Student: The target is altronate hydrolase from Vibrio: MASVILLKEDDNVLIACRELRPKEVVAMEGSEQAIEVKQPTPVGFKVARMALKKGTLIIKYGVPIGQCSADVEAGELIHTHNLRSQYIPSHQRGGHVHE

The starting nanobody, numbered sequentially along its chain, is: QGQLVESGGGLVQPGGSLRLSCADAGDTFSGNSRAWYRQAPGKERELVARITLDGKPRYADFVKGRFTISRDNAKSTLYLQMNSLKPEDTAMYYCARVLGSSPELNYWGQGTRVTVSA

A model of the two together, with the target as the first chain:
Amino acid sequence: MASVILLKEDDNVLIACRELRPKEVVAMEGSEQAIEVKQPTPVGFKVARMALKKGTLIIKYGVPIGQCSADVEAGELIHTHNLRSQYIPSHQRGGHVHE
Amino acid sequence: QGQLVESGGGLVQPGGSLRLSCADAGDTFSGNSRAWYRQAPGKERELVARITLDGKPRYADFVKGRFTISRDNAKSTLYLQMNSLKPEDTAMYYCARVLGSSPELNYWGQGTRVTVSA
Repeated sequence: MASVILLKEDDNVLIACRELRPKEVVAMEGSEQAIEVKQPTPVGFKVARMALKKGTLIIKYGVPIGQCSADVEAGELIHTHNLRSQYIPSHQRGGHVHE
Repeated sequence: QGQLVESGGGLVQPGGSLRLSCADAGDTFSGNSRAWYRQAPGKERELVARITLDGKPRYADFVKGRFTISRDNAKSTLYLQMNSLKPEDTAMYYCARVLGSSPELNYWGQGTRVTVSA
């Protein structure tokens, strides 16, 4: 079993398959790229697949789930402290005019 | 995230070459996969080439080694080198920021026209 898994090829996060400790070096199955874990990471949590700039849309399982609210390093835990839901201003239609 | 601006299209003879560029105004370029699509008149938009955020290129079967996708993360620019162009390559070419598994999730540029004609 791999320590992390890439759910979809365009994801910019990996999912922990077990509890990860800081300074562990992990790699995806079938990948030569290794990533150093930066924080304690519970099973099922996200780590950055590479360095990501503030504002980058986080893609998990092929779906955008929010934006980085800060710059992050490869292997850094991605969670509520550095990931924010996408904000979309309400366009009322009367209402709700769009475009 | 910023707009995508394609350039480099034009009129070229069969067998000729063109290099398309797609500038991304934002500084989040390296965090997402990028792609080139094309749409010929009367046809649906189709994938031409895709490059993952870790640099692995993939190509549609019709490319057959004639095109090369690349990215320059320092310049936030995506490229498509097109060689050995054929009339059937005539289309509007769009760059895309890949935001998920489905093309409906992509963010699209406005396109650059490529015409291959004698």

The effects discussed here, structures and outcomes alike, are computed predictions, plausible but not checked by experiment.

What does S to R at position 33, in the binder's CDR1, do?

Tutor: That candidate is predicted to bind far more weakly. S33 sits against the target's D10 and hydrogen-bonds to it, whereas with arginine no reliable pose emerges. The charge would suit an aspartate, so the likely problem is size.

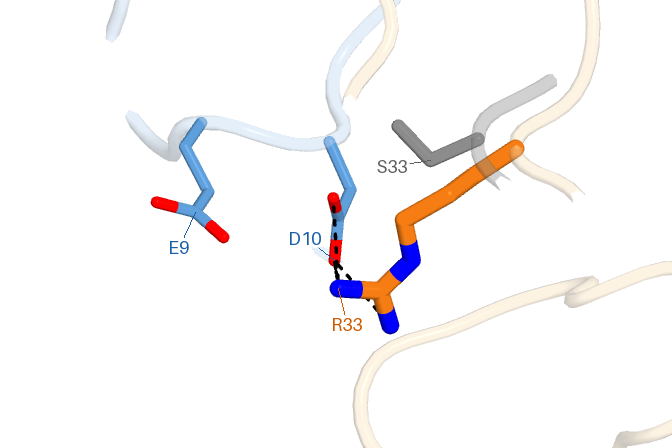
S to R at position 33, with the old side chain gray, the new one orange, and target residues E9 and D10 blue. Here and below, any dashes link polar atoms that lie close in one sampled model; the discussion ignores those that don't recur across predictions.

Student: What about R to F at position 58, in CDR2?

Tutor: Predicted binding is much worse. R58 forms a salt bridge with the target's E9, which an uncharged ring cannot replace. That loss may be why the binder no longer has a clear placement.

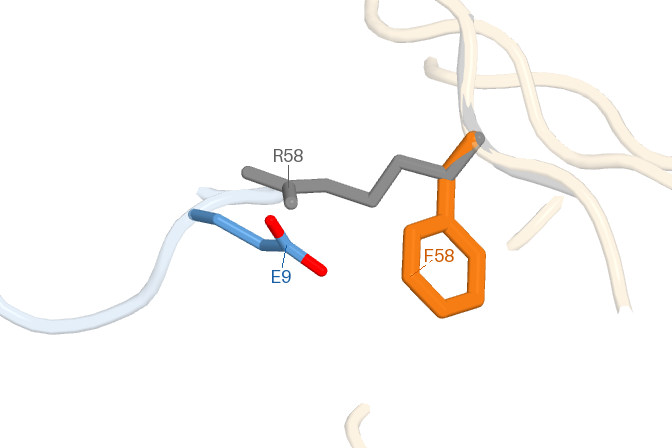
R to F at position 58, overlaid on the earlier pose beside target E9.

Student: And L to N at position 99, in CDR3?

Tutor: This candidate is predicted to bind more tightly and becomes the incumbent, the design that further mutations build on. Both side chains rest against the target's L57, so the contacts alone don't explain the gain.

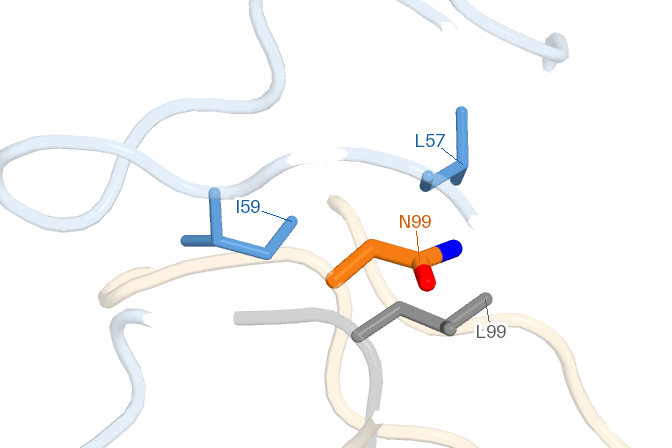
L to N at position 99, near target L57 and I59.

Student: How does L to H at position 53, in CDR2, compare with that incumbent?

Tutor: It is predicted to bind far worse. Leucine lies against the target's N12, R49 and M50. Histidine loses N12, and the neighboring salt bridge from binder D54 to target R49 disappears too. Perhaps the rigid, polar ring fits this surface poorly.

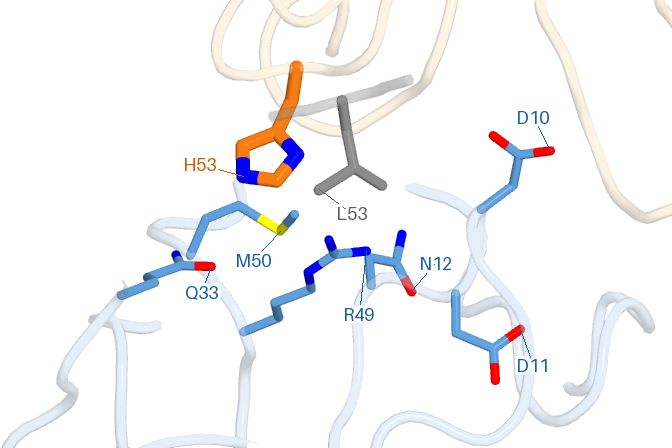
L to H at position 53, with target residues including N12, R49 and M50.

Student: What happens with N to L at position 106, in CDR3?

Tutor: Predicted binding is about the same, so the incumbent stays. Asparagine has no steady partner, and leucine only grazes the target's H96. The pose shifts and binder L105 meets target P64, with no net benefit.

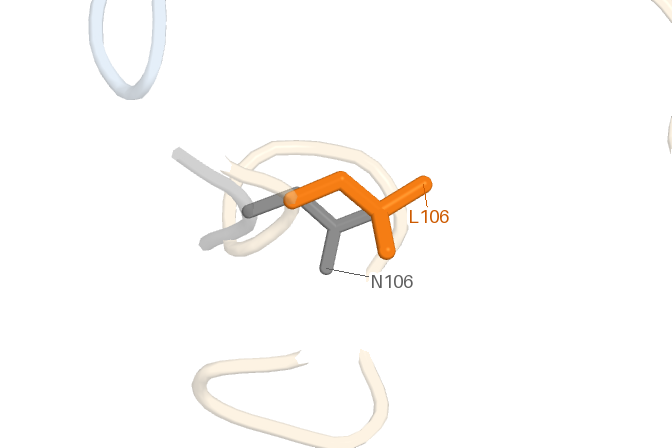
N to L at position 106 of the binder.

Student: Back in the middle of that loop, what about N to F at position 99?

Tutor: The prediction is weaker binding. Phenylalanine still touches the target's L57, but binder V98 loses its contact with target D10. Since asparagine also outperforms leucine, a smaller, polar side chain seems to suit this spot despite its hydrophobic partner.

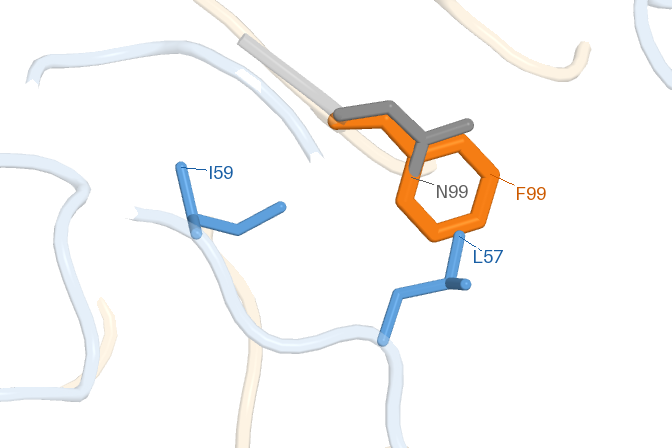
N to F at position 99, near target L57 and I59.

Student: And S to G at position 101, also in CDR3?

Tutor: That is predicted to bind worse. The hydrogen bond to the target's G62 runs from backbone to backbone and survives, so no lost contact accounts for it. Glycine may make the loop more flexible and costlier to hold in place.

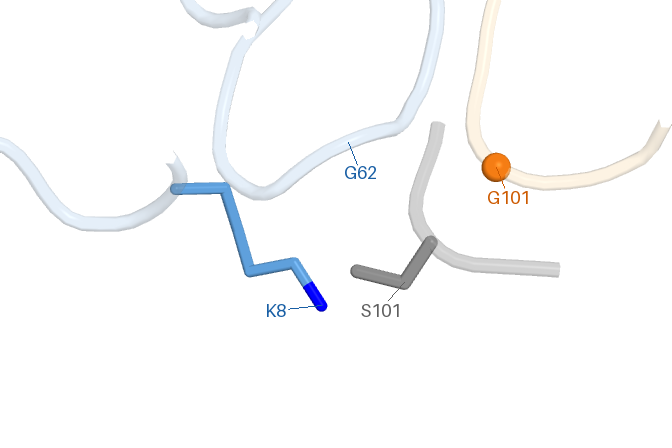
S to G at position 101, beside target K8 and G62.

Student: Next door, what does G to N at position 100 do?

Tutor: It is expected to bind much more weakly. G100 brushes the target's D10, I59 and G62, and the asparagine candidate has no dependable pose. There may be no room for a side chain, or the loop may need backbone angles that glycine adopts most easily.

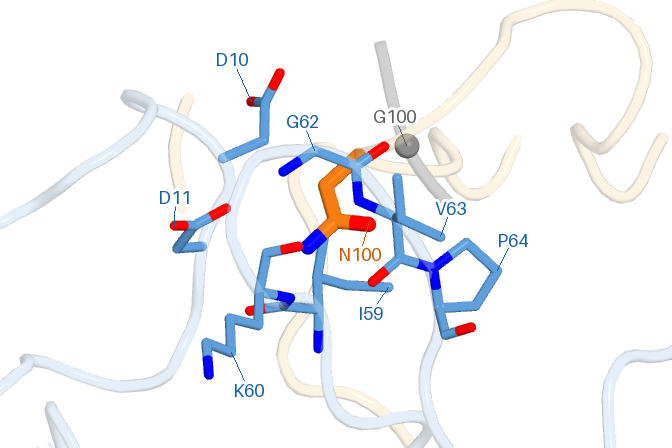
G to N at position 100, overlaid on the earlier pose with target residues including D10, I59 and G62.

Student: How about R to N at position 50, in CDR2?

Tutor: Far weaker binding is predicted. R50 makes a salt bridge with the target's D10, and after the mutation the binder's placement becomes uncertain. Asparagine is shorter and neutral, so it probably cannot give this acidic loop the same complement.

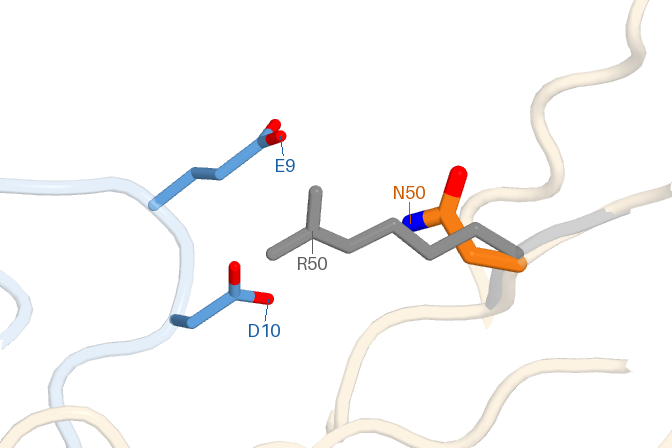
R to N at position 50, overlaid on the earlier pose beside target E9 and D10.

Student: What comes of P to Q at position 103, in CDR3?

Tutor: The candidate is predicted to bind much worse, with no trustworthy pose. P103 has no lasting contact with the target, so the cause is presumably indirect. Proline restricts the backbone and may hold CDR3 in a useful shape.

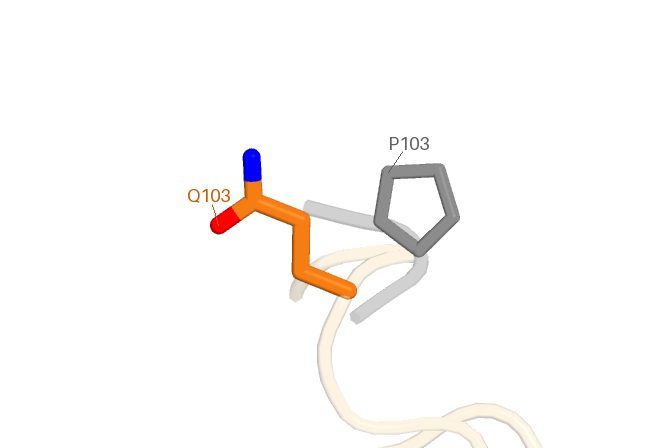
P to Q at position 103 of the binder.

Student: Returning to CDR1, what about S to F at position 33?

Tutor: Binding is predicted to be far worse. Phenylalanine cannot make serine's hydrogen bond to the target's D10, and no convincing complex forms. Together with the arginine result, this suggests a tight space suited to a small hydrogen-bond donor.

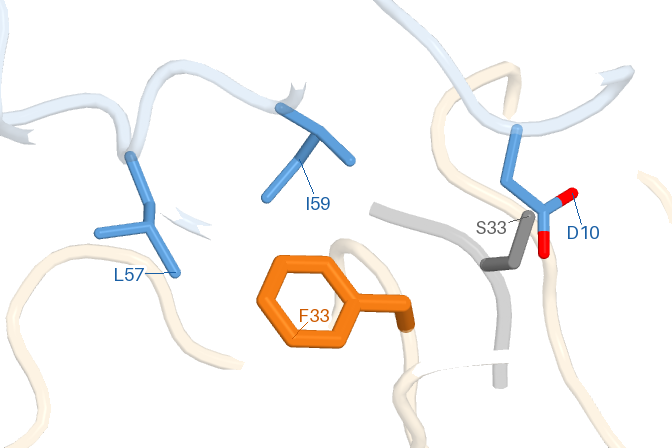
S to F at position 33, near target D10, L57 and I59.

Student: And L to P at position 53, in CDR2?

Tutor: Predicted binding hardly changes, and leucine stays. Of the target's N12, R49 and M50, proline keeps only M50, while the pose shifts and binder V98 leaves target D10. Leucine's full set of contacts thus looks dispensable, and histidine's trouble more likely comes from its own shape or polarity.

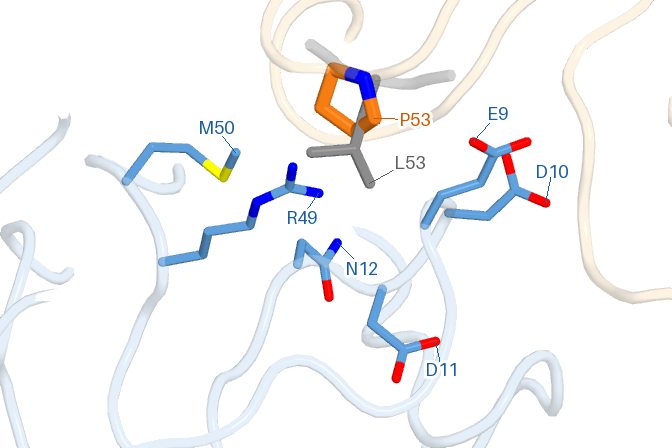
L to P at position 53, with target residues including D10, N12, R49 and M50.

Student: What does S to R at position 101, in CDR3, give?

Tutor: A candidate predicted to bind more weakly. Arginine keeps the backbone bond to the target's G62, leans on that residue and adds a hydrogen bond to the backbone of target Y61. But it also brings a positive charge near target K8, and that repulsion may outweigh the additions.

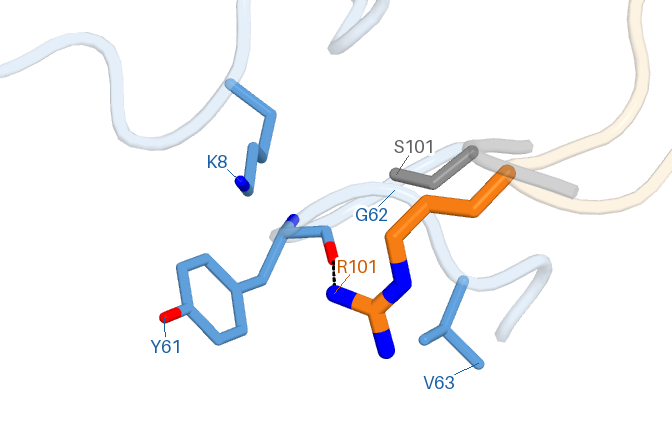
S to R at position 101, beside target K8, Y61, G62 and V63.

Student: How does D to V at position 54, in CDR2, fare?

Tutor: It is predicted to bind about equally well, so it isn't adopted. The salt bridge to the target's R49 gives way to glancing contacts with target Q33, R49 and M50. That bridge apparently adds little, and its loss alone is unlikely to explain the H53 result.

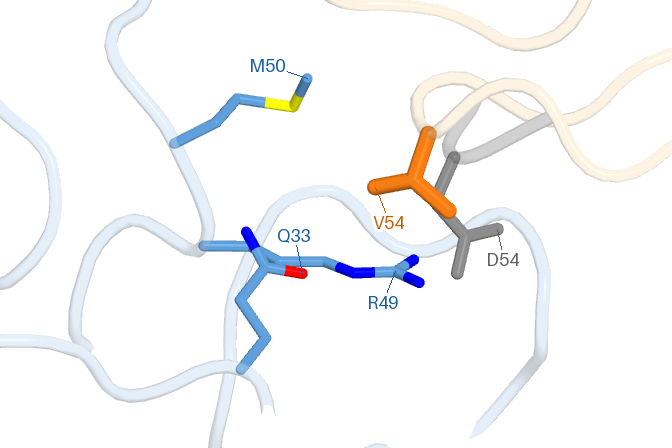
D to V at position 54, near target Q33, R49 and M50.

Student: And Y to H at position 107, in CDR3?

Tutor: No real change in binding is predicted, and the incumbent stands. Tyrosine only skims the target's Q92 and histidine has no steady partner, as fits a position at the edge of the interface.

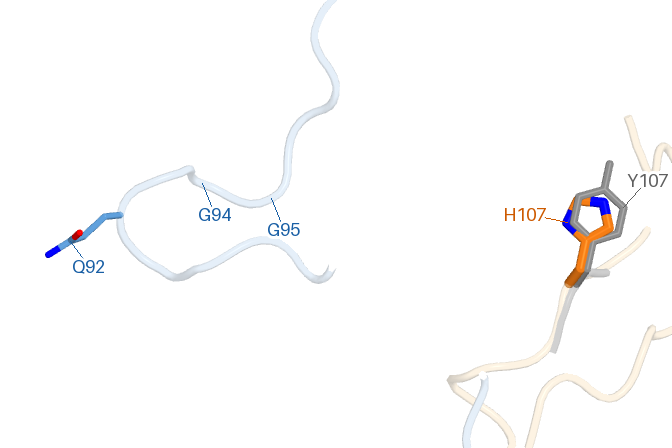
Y to H at position 107, near target Q92, G94 and G95.

Student: What about N to H at position 32, in CDR1?

Tutor: This one is predicted to bind better, so H32 joins N99 in the incumbent. Asparagine only lightly touches the target's N12, T56, L57 and I59, whereas histidine settles against T56, L57 and I59. Its broader ring probably covers this strand more fully.

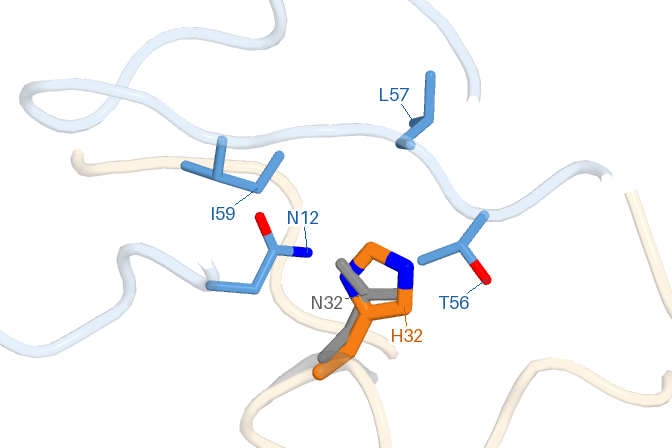
N to H at position 32, beside target N12, T56, L57 and I59.

Student: In the same loop, what does T to I at position 28 do?

Tutor: Predicted binding stays about level, so threonine remains. It touches the target's T56, and isoleucine reaches G55 as well. Both side chains branch at the beta carbon, which may make them interchangeable here.

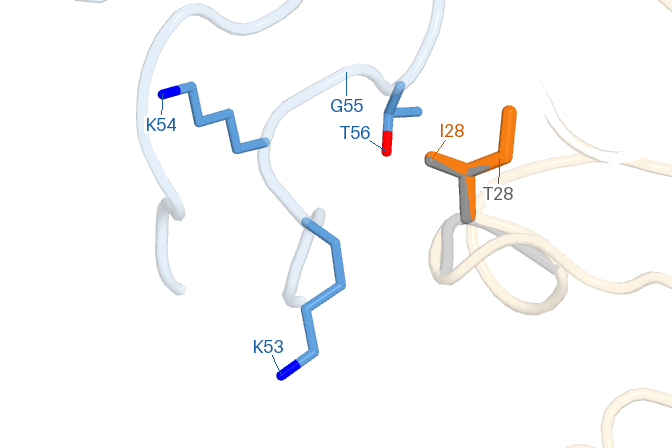
T to I at position 28, with the old binder overlaid on the new pose near target K53, K54, G55 and T56.

Student: And R to F at position 34, also in CDR1?

Tutor: The candidate is predicted to bind more tightly and becomes the incumbent. Neither residue has a steady target contact, and binder H32 even loses its contact with target I59, so the interface offers no explanation. Phenylalanine might support the loops from within the nanobody.

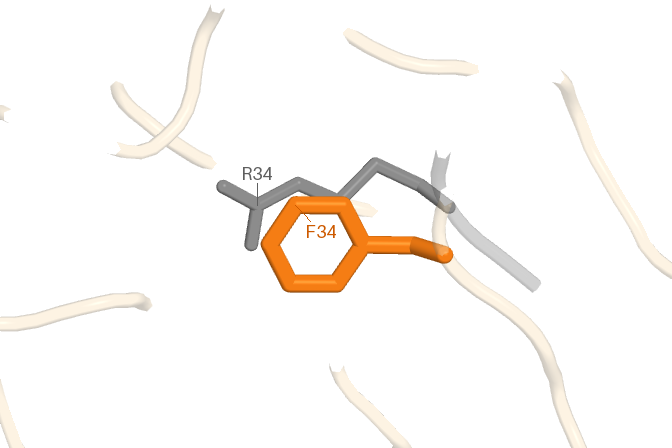
R to F at position 34 of the binder.

Student: What happens with T to F at position 28?

Tutor: It is predicted to bind worse and is dropped. Both residues lie against the target's G55 and T56, but with phenylalanine, binder H32 loses its contact with target L57. The large ring may displace CDR1 in a way isoleucine does not.

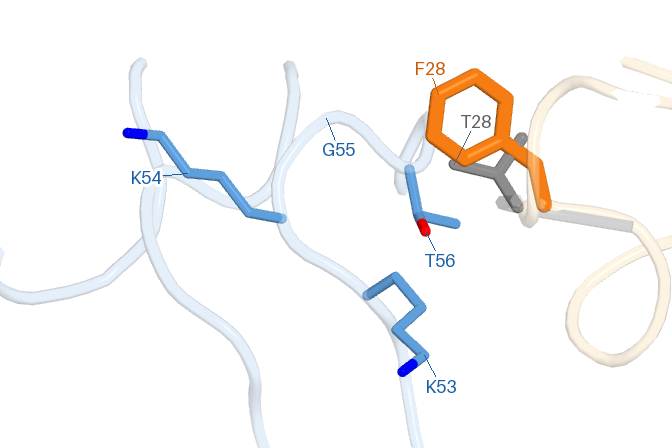
T to F at position 28, near target K53, K54, G55 and T56.

Student: Which design is best overall?

Tutor: The one carrying L to N at position 99, N to H at position 32 and R to F at position 34. It is predicted to bind far more tightly than the starting nanobody, with a confidently modelled interface.

Its sequence is: QGQLVESGGGLVQPGGSLRLSCADAGDTFSGHSFAWYRQAPGKERELVARITLDGKPRYADFVKGRFTISRDNAKSTLYLQMNSLKPEDTAMYYCARVNGSSPELNYWGQGTRVTVSA

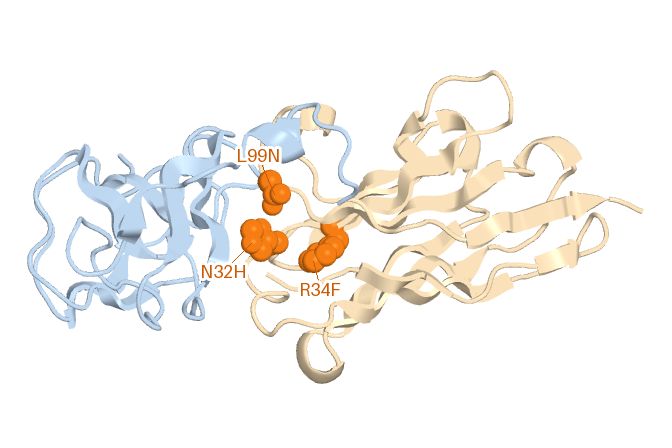
The final complex, with the target pale blue, the binder pale orange and the side chains that differ from the start as orange spheres.

Student: So what does this target want from a binder?

Tutor: The predictions favor positive charge and a close fit around the target's acidic E9 and D10. Binder R50 pairs with both and R58 with E9, while the small S33 hydrogen-bonds to D10 and V98 rests against it.

Along the target's G55 to L57 strand, they favor threonine or isoleucine at binder position 28, histidine at 32 and asparagine at 99. Binder S101 bonds to target G62 through its backbone, while G100, P103 and F34 probably help through shape. Near the target's R49 and M50 there is some latitude, with leucine or proline at binder position 53 and aspartate or valine at 54.

The predictions argue against removing either of those arginines, adding bulk at 33 or 100, replacing P103, or placing histidine at 53 or phenylalanine at 28 or 99. At 101, they disfavor both a flexible glycine and an arginine that approaches the target's K8.